# Reading a nanobody interface on a CARD protein

A phenylalanine on one helix presents its aromatic ring to the binder, with a lysine and an arginine further along. This site belongs to our target, a CARD domain-containing protein from catfishes (Siluroidei). Every structure and binding outcome here is computed, not measured.

Target sequence: MAQELLKARLGLIEGVSDGLLKDLTDCLRNTNPPVINAREANEILQAHAVTQDRTGKLVDMVRNKGDQASFIMIAILEKRDNLLARELGLLTDSLEEARLSRLDLKSTQVECETNKEVDFGL

Starting nanobody: QVQLQESGGGLVQAGGSLRLSCAASAANFEDYLMGWYRQAPGKERAAAAAATGSGGTLAADSVKGRFTISRDNAKNTVYLQMNSLKPEDTAVYYCAALHIGSLTFDYWGQGTQVTVSS

Modelled complex:
Amino acid sequence: MAQELLKARLGLIEGVSDGLLKDLTDCLRNTNPPVINAREANEILQAHAVTQDRTGKLVDMVRNKGDQASFIMIAILEKRDNLLARELGLLTDSLEEARLSRLDLKSTQVECETNKEVDFGL
Amino acid sequence: QVQLQESGGGLVQAGGSLRLSCAASAANFEDYLMGWYRQAPGKERAAAAAATGSGGTLAADSVKGRFTISRDNAKNTVYLQMNSLKPEDTAVYYCAALHIGSLTFDYWGQGTQVTVSS
Repeated sequence: MAQELLKARLGLIEGVSDGLLKDLTDCLRNTNPPVINAREANEILQAHAVTQDRTGKLVDMVRNKGDQASFIMIAILEKRDNLLARELGLLTDSLEEARLSRLDLKSTQVECETNKEVDFGL
Repeated sequence: QVQLQESGGGLVQAGGSLRLSCAASAANFEDYLMGWYRQAPGKERAAAAAATGSGGTLAADSVKGRFTISRDNAKNTVYLQMNSLKPEDTAVYYCAALHIGSLTFDYWGQGTQVTVSS
């Protein structure tokens, strides 16, 4: 899931409006446990930077927190801007996890144990 | 307001199987991201699996291939099928609901104990 955010990074930067960025950031702060904390949310919402740079920072924060965090962001995006999610291939029912259950054969388990690691679907 | 009630926990031998259920009292159940979390003794609560209303799923790497999350939106119910259970799967399992359509609501069940004996 974090790898799907990385693949979509440029499309998100170009497609996420200022209003959507604020909405995504507020949603991610208000989960329990929070995906991002209040300080991280304020870094996005109050930065003196254009929406594209702030969007890129949010994407990087979330994917560095791992696959669960990334799945939550994709689920929020799918609900809040379904058209953008479809354009970028960020629909939770068609993501790599569903394909991986059919293709995860004999490979050594790939551990995604850190905020830097992602499940490559092996 | 959403109420969540887990069932299906208990004692099982290693290599065995259990199926947890979580019944939700929710209007618009499909608007919720449903999840199973677990807390082993002395550890933090960790995500085990999650499912969207559209049918997307995710399992944690530690349980991938052994645990399967599913949901029945018509019955407002989410399930966790746990196969090939290990002693390290011993934990309290919590059902959780996150309302994707709003900023304000997170809900948790009371938890169900799963104990896997060697």

Numbering runs sequentially along each chain, not by an antibody scheme. Substitutions are always in the binder, and each variant is compared with its parent, the best design so far.

## 1. I100V

The I100V variant looks like a far worse predicted binder than the parent. In CDR3, Ile100 rests against the target's Ala75, Ile76 and Lys79, and its backbone hydrogen-bonds to Arg80. With valine, no reliable binding geometry emerges. Being one carbon shorter, it may underfill this greasy patch.

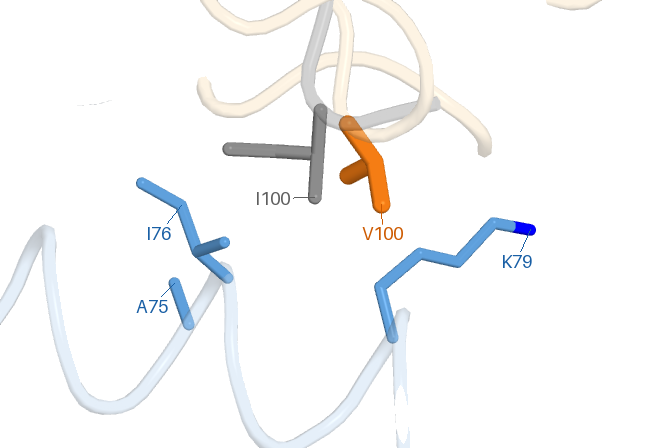
I100V on the parent's pose near target Ala75, Ile76 and Lys79, with the old side chain gray, the new orange and target residues blue. Here and below, any dashes link polar atoms that lie close in one sampled model; the discussion ignores those that don't recur across predictions.

## 2. D106G

The D106G variant's predicted binding far outperforms the parent's. Asp106 in CDR3 contacts the target's Thr31 and Asn32 and hydrogen-bonds to the Asn32 backbone, whereas glycine only grazes Asn32. The binder repositions: its Leu103 leaves target Asp26 and Cys27, while its Thr104 settles against Cys27, Asn30 and Thr31. Glycine may free the loop to fit better, outweighing the lost bond. D106G is carried forward.

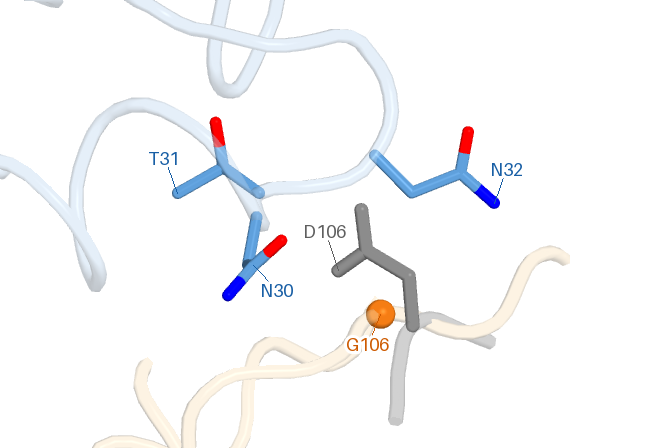
D106G beside target Asn30, Thr31 and Asn32.

## 3. G101V

For G101V, the predicted binding verdict is strongly unfavorable. Valine keeps this CDR3 position's backbone hydrogen bond to target Arg80, but the binder moves. Its Ile100 loses its own bond to Arg80, and its Thr104 leaves target Cys27 and Asn30, although Leu103 regains Cys27. A branched side chain may distort a turn that glycine makes easily.

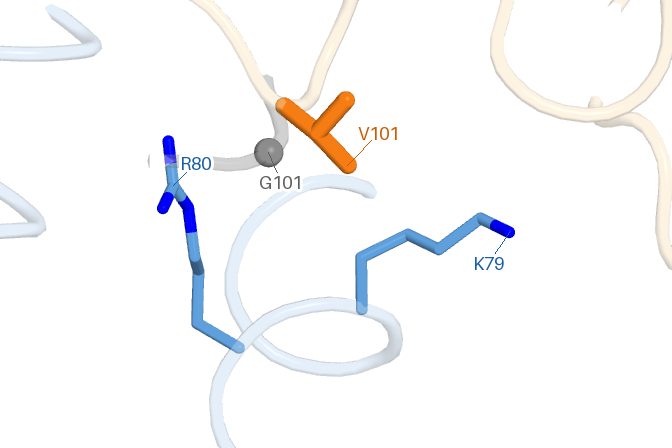
G101V beside target Lys79 and Arg80.

## 4. L103R

With the parent as the baseline, L103R raises predicted affinity. Both leucine and arginine at this CDR3 position only brush target Arg80, so although the binder adjusts its placement, the contacts do not explain the gain. Perhaps a charged side chain suits a largely unburied position. L103R joins D106G in the parent.

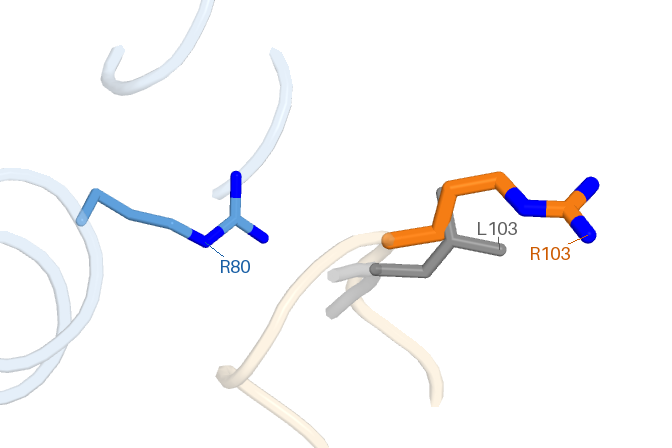
L103R beside target Arg80.

## 5. G101I

The G101I variant looks like a much poorer binder in the prediction. In this parent, Gly101 lightly touches the target's Lys79 and Arg80; with isoleucine, the complex cannot be modelled reliably. Like valine, isoleucine branches next to the backbone and probably restricts the turn.

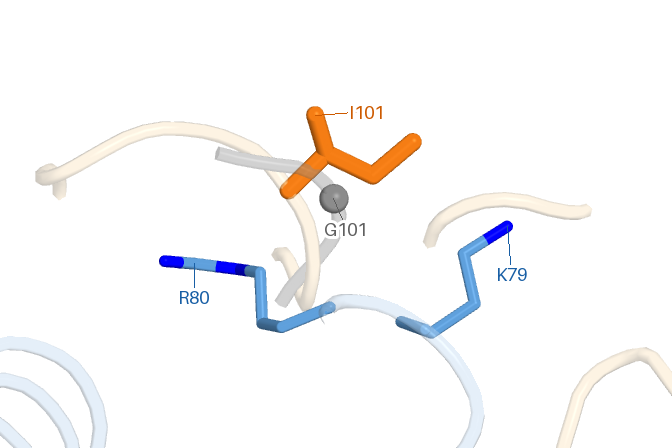
G101I on the parent's pose, near target Lys79 and Arg80.

## 6. T52S

The T52S variant's predicted binding falls far below the parent's. Thr52 in CDR2 lies against the target's Phe71 and Thr92 and hydrogen-bonds to the latter. Serine keeps both Thr92 interactions but loses the ring, and a new bond from the binder's Gly101 backbone to target Arg80 does not compensate. Threonine's methyl group therefore seems to supply important nonpolar contact.

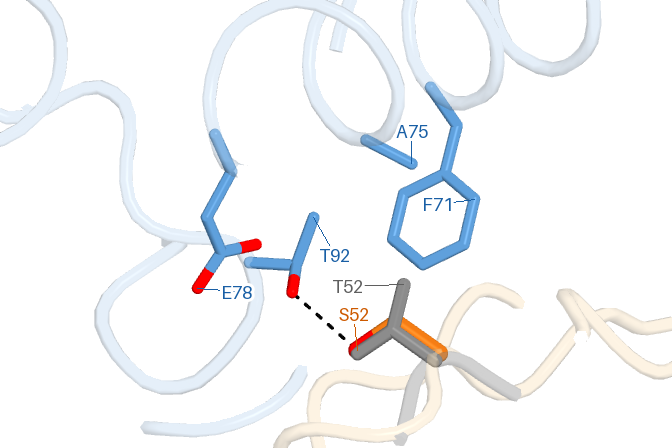
T52S among target Phe71, Ala75, Glu78 and Thr92.

## 7. A50G

Looking at A50G, the computed verdict is heavily unfavorable. Ala50 in CDR2 also touches target Phe71, and glycine yields no dependable pose. Removing the methyl may leave a gap beside the ring or loosen the binder's strand.

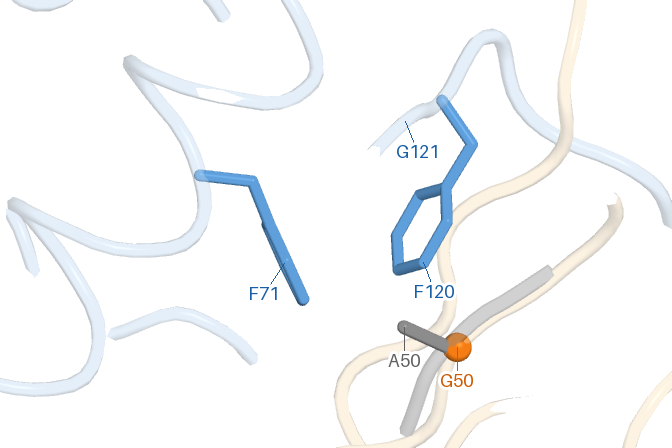
A50G on the parent's pose, near target Phe71, Phe120 and Gly121.

## 8. F105H

Relative to the parent, F105H sharply lowers predicted affinity. Phe105 in CDR3 has only a glancing contact with target Asn30, yet histidine leaves the binder's placement uncertain. That contact hardly explains the loss; the hydrophobic ring may instead support the loop from within.

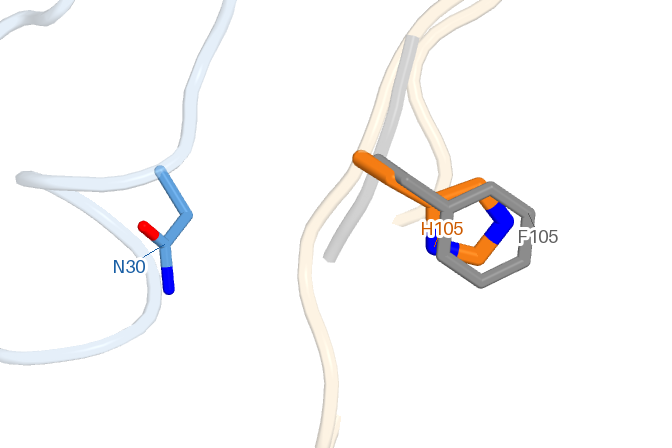
F105H on the parent's pose, near target Asn30.

## 9. D31I

The D31I variant is predicted to be a far worse binder. Asp31 in CDR1 forms a salt bridge with target Lys79, and the isoleucine variant finds no convincing fit. A hydrocarbon side chain cannot pair with lysine's charge, which likely accounts for the loss.

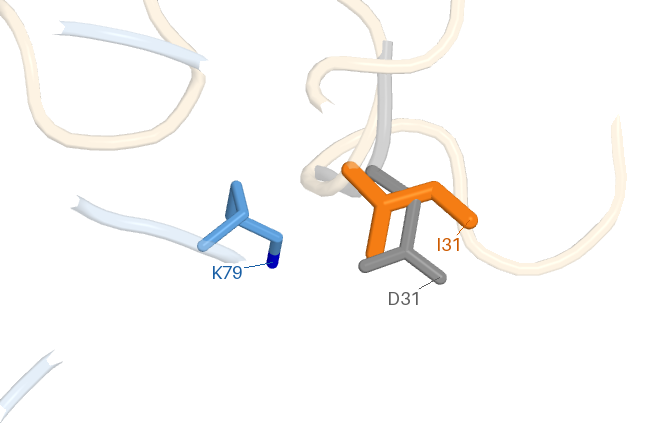
D31I on the parent's pose, near target Lys79.

## 10. L58N

The L58N variant's modelled binding greatly underperforms the parent's. Leu58 in CDR2 nestles against the target's Met1, Asp67, Gln68 and Phe71. With asparagine, no trustworthy complex results. Its amide is probably too polar to replace leucine against the ring and neighboring side chains.

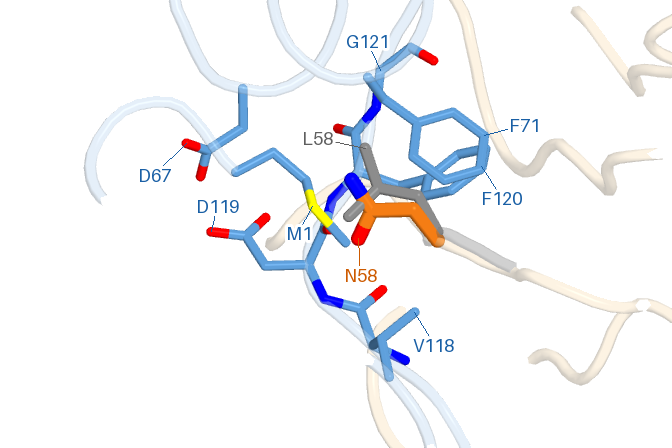
L58N on the parent's pose, near target Met1, Asp67 and Phe71.

## 11. S102K

For S102K, the predicted verdict is strongly unfavorable. Ser102 in CDR3 hydrogen-bonds to target Arg80 through its backbone, and lysine retains that bond while the binder shifts. The contacts leave the loss unexplained, though repulsion between the two positive charges is possible.

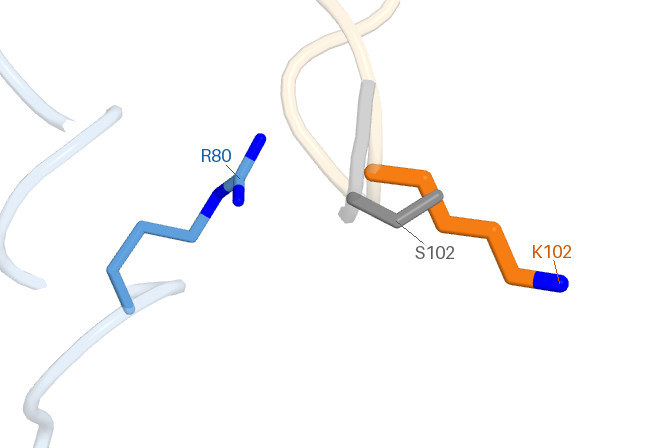
S102K beside target Arg80.

## 12. L58Y

Against the parent, L58Y greatly lowers predicted affinity. Tyrosine keeps leucine's contacts with target Asp67, Gln68 and Phe71 but loses Met1, and the binder is displaced. Its Ser54 loses hydrogen bonds to target Glu78 and Thr92, and its Ile100 loses the bond to Arg80. Together with L58N, this suggests that both size and hydrophobicity matter here.

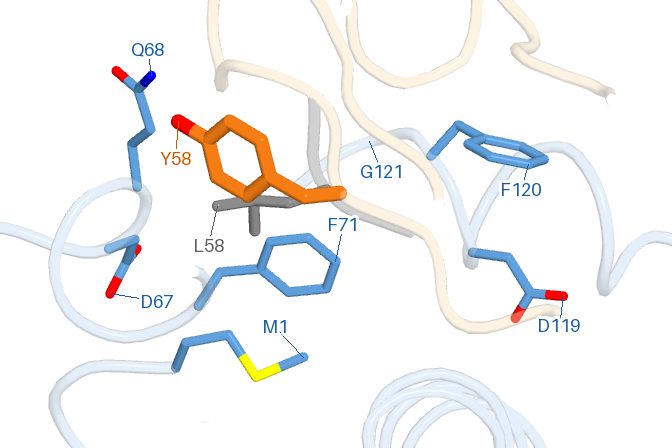
L58Y among target Met1, Asp67, Gln68 and Phe71.

## 13. G101P

The G101P variant looks like a far weaker binder in the model. Where glycine merely skims target Lys79 and Arg80, proline gains a backbone hydrogen bond to Arg80. However, the binder moves, and its Thr104 loses contact with target Asn30 and a hydrogen bond to Arg80. Again, restricting this backbone seems to disturb the rest of the loop.

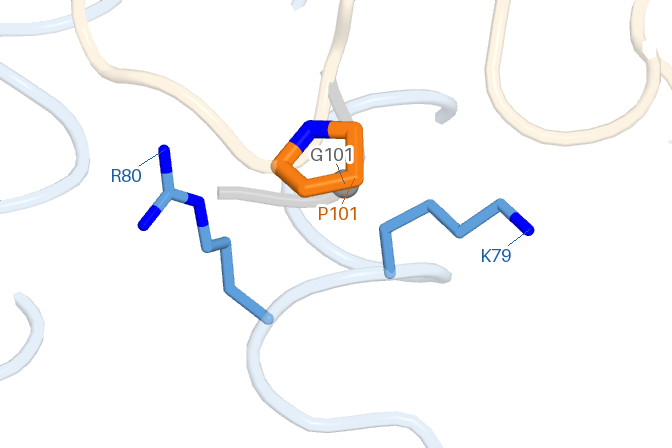
G101P beside target Lys79 and Arg80.

## 14. R103Y

The R103Y variant's predicted binding lags far behind the parent's. Arg103 makes only marginal contact with target Arg80, but tyrosine gives no well-defined pose. The contacts offer no explanation. Both leucine and tyrosine fare worse than arginine, consistent with a preference for a flexible, water-friendly side chain.

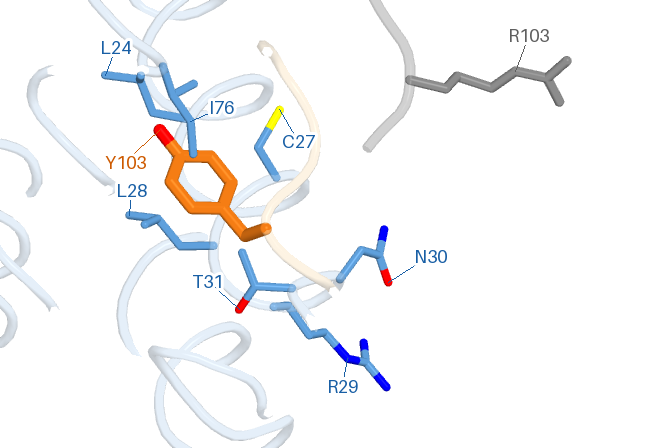
R103Y on the parent's pose, near target Cys27, Asn30, Thr31 and Ile76.

## 15. A50R

Looking at A50R, the predicted verdict is very unfavorable. A long, charged side chain replaces the methyl that meets target Phe71, and no credible arrangement is found. Since glycine also fares badly, the space seems to suit something small but not absent.

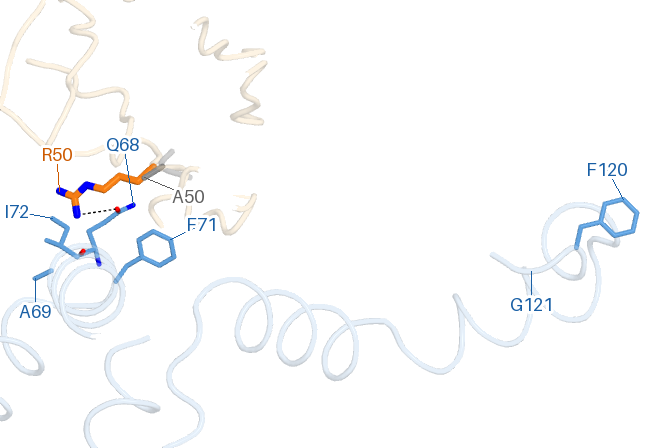
A50R near target Gln68, Phe71 and Ile72.

## 16. I100L

With the parent as the baseline, I100L lowers predicted affinity. Leucine preserves isoleucine's contacts with target Ala75, Ile76 and Lys79 and the backbone bond to Arg80. Yet the binder shifts, and its Thr104 parts from target Asn30. Leucine matches isoleucine's size and valine its branching, so this patch seems to favor having both.

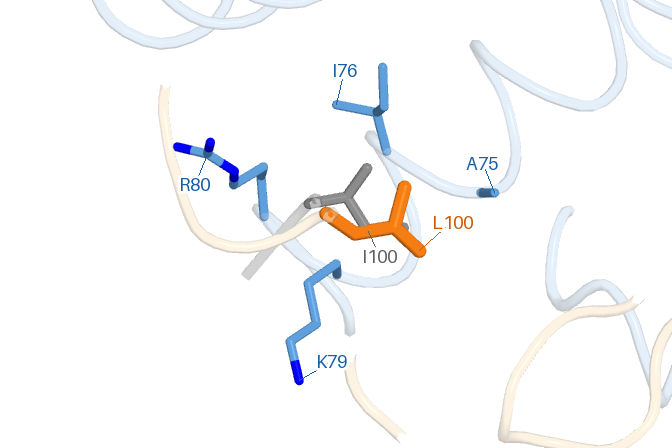
I100L among target Ala75, Ile76, Lys79 and Arg80.

## 17. S102R

The S102R variant looks like a worse predicted binder than the parent. Arginine keeps serine's backbone bond to target Arg80, and the binder's Gly101 adds another, so the contacts do not account for the decline. The penalty is milder than with lysine, but both results suggest that long, positive side chains fit poorly here.

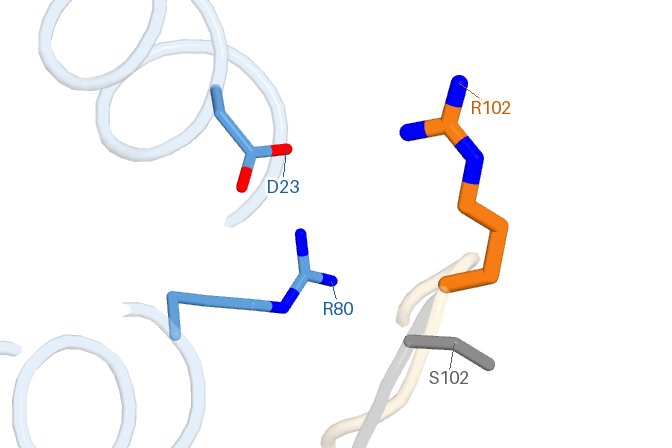
S102R near target Asp23 and Arg80.

## 18. S54N

The S54N variant's computed binding far underperforms the parent's. Like Ser54 in CDR2, asparagine hydrogen-bonds to target Glu78 and Thr92, and it also touches Asp93. But the binder moves: its Ile100 and Thr104 lose their bonds to target Arg80, and Thr104 leaves Asn30. Accommodating the longer side chain apparently costs contacts across the interface.

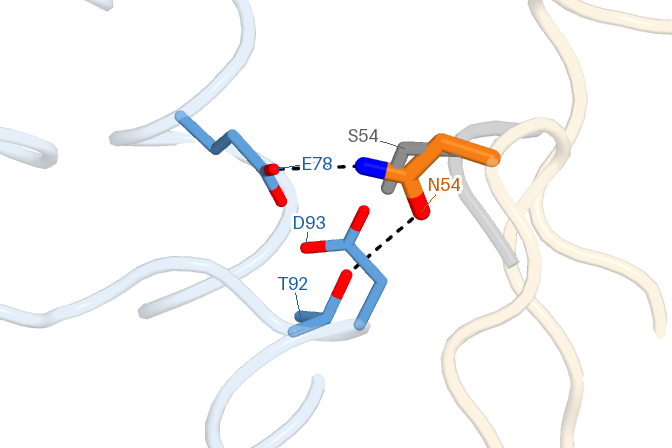
S54N among target Glu78, Thr92 and Asp93.

## 19. G101V

For G101V, now in the parent carrying Arg103, the predicted verdict is again strongly unfavorable. Gly101 sits at the edge of target Lys79 and Arg80, and this time valine produces no reliable pose. Every replacement tried here reduces backbone freedom, supporting a structural role for glycine.

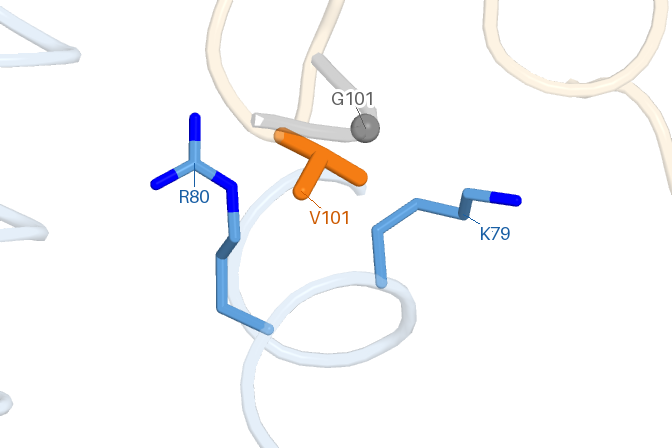
G101V on the parent's pose, near target Lys79 and Arg80.

## The resulting design

The best design is L103R+D106G. It is predicted to bind far better than the starting nanobody, and its interface is modelled with confidence.

Final sequence: QVQLQESGGGLVQAGGSLRLSCAASAANFEDYLMGWYRQAPGKERAAAAAATGSGGTLAADSVKGRFTISRDNAKNTVYLQMNSLKPEDTAVYYCAALHIGSRTFGYWGQGTQVTVSS

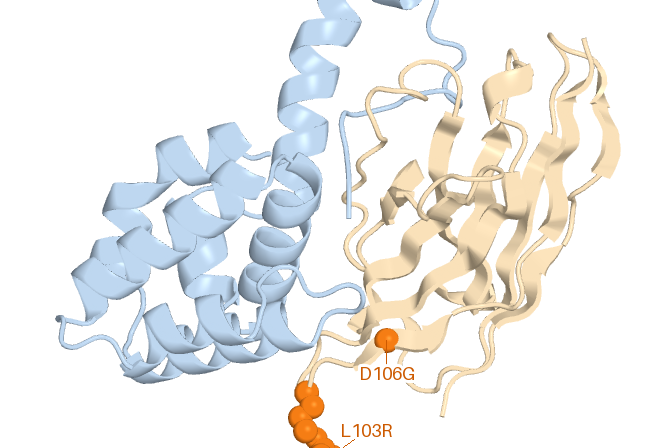
The whole final complex, with the target pale blue, the binder pale orange and the substituted positions, L103R+D106G, as orange spheres.

## What this target wants

The predictions favor closely fitted nonpolar contact around the target's Phe71, supplied by the binder's Ala50, Thr52 and Leu58; Leu33 also meets the ring but is untested. Beside target Ala75 and Ile76, they prefer isoleucine at binder position 100. The favored polar partners are the binder's Asp31 for target Lys79 and the compact Ser54 for target Glu78 and Thr92.

In CDR3, the predictions favor glycine at 101 and 106, serine at 102, arginine at 103 and phenylalanine at 105. In that loop, Thr104 meets target Cys27, Asn30 and Thr31, while Ile100, Ser102 and Thr104 hydrogen-bond to target Arg80.

They argue against trimming, enlarging or polarizing the side chains around Phe71, removing the salt bridge, stiffening binder position 101, or placing long positive side chains at 102. Above all, they favor preserving the fit of the whole interface, since one new contact can cost several elsewhere.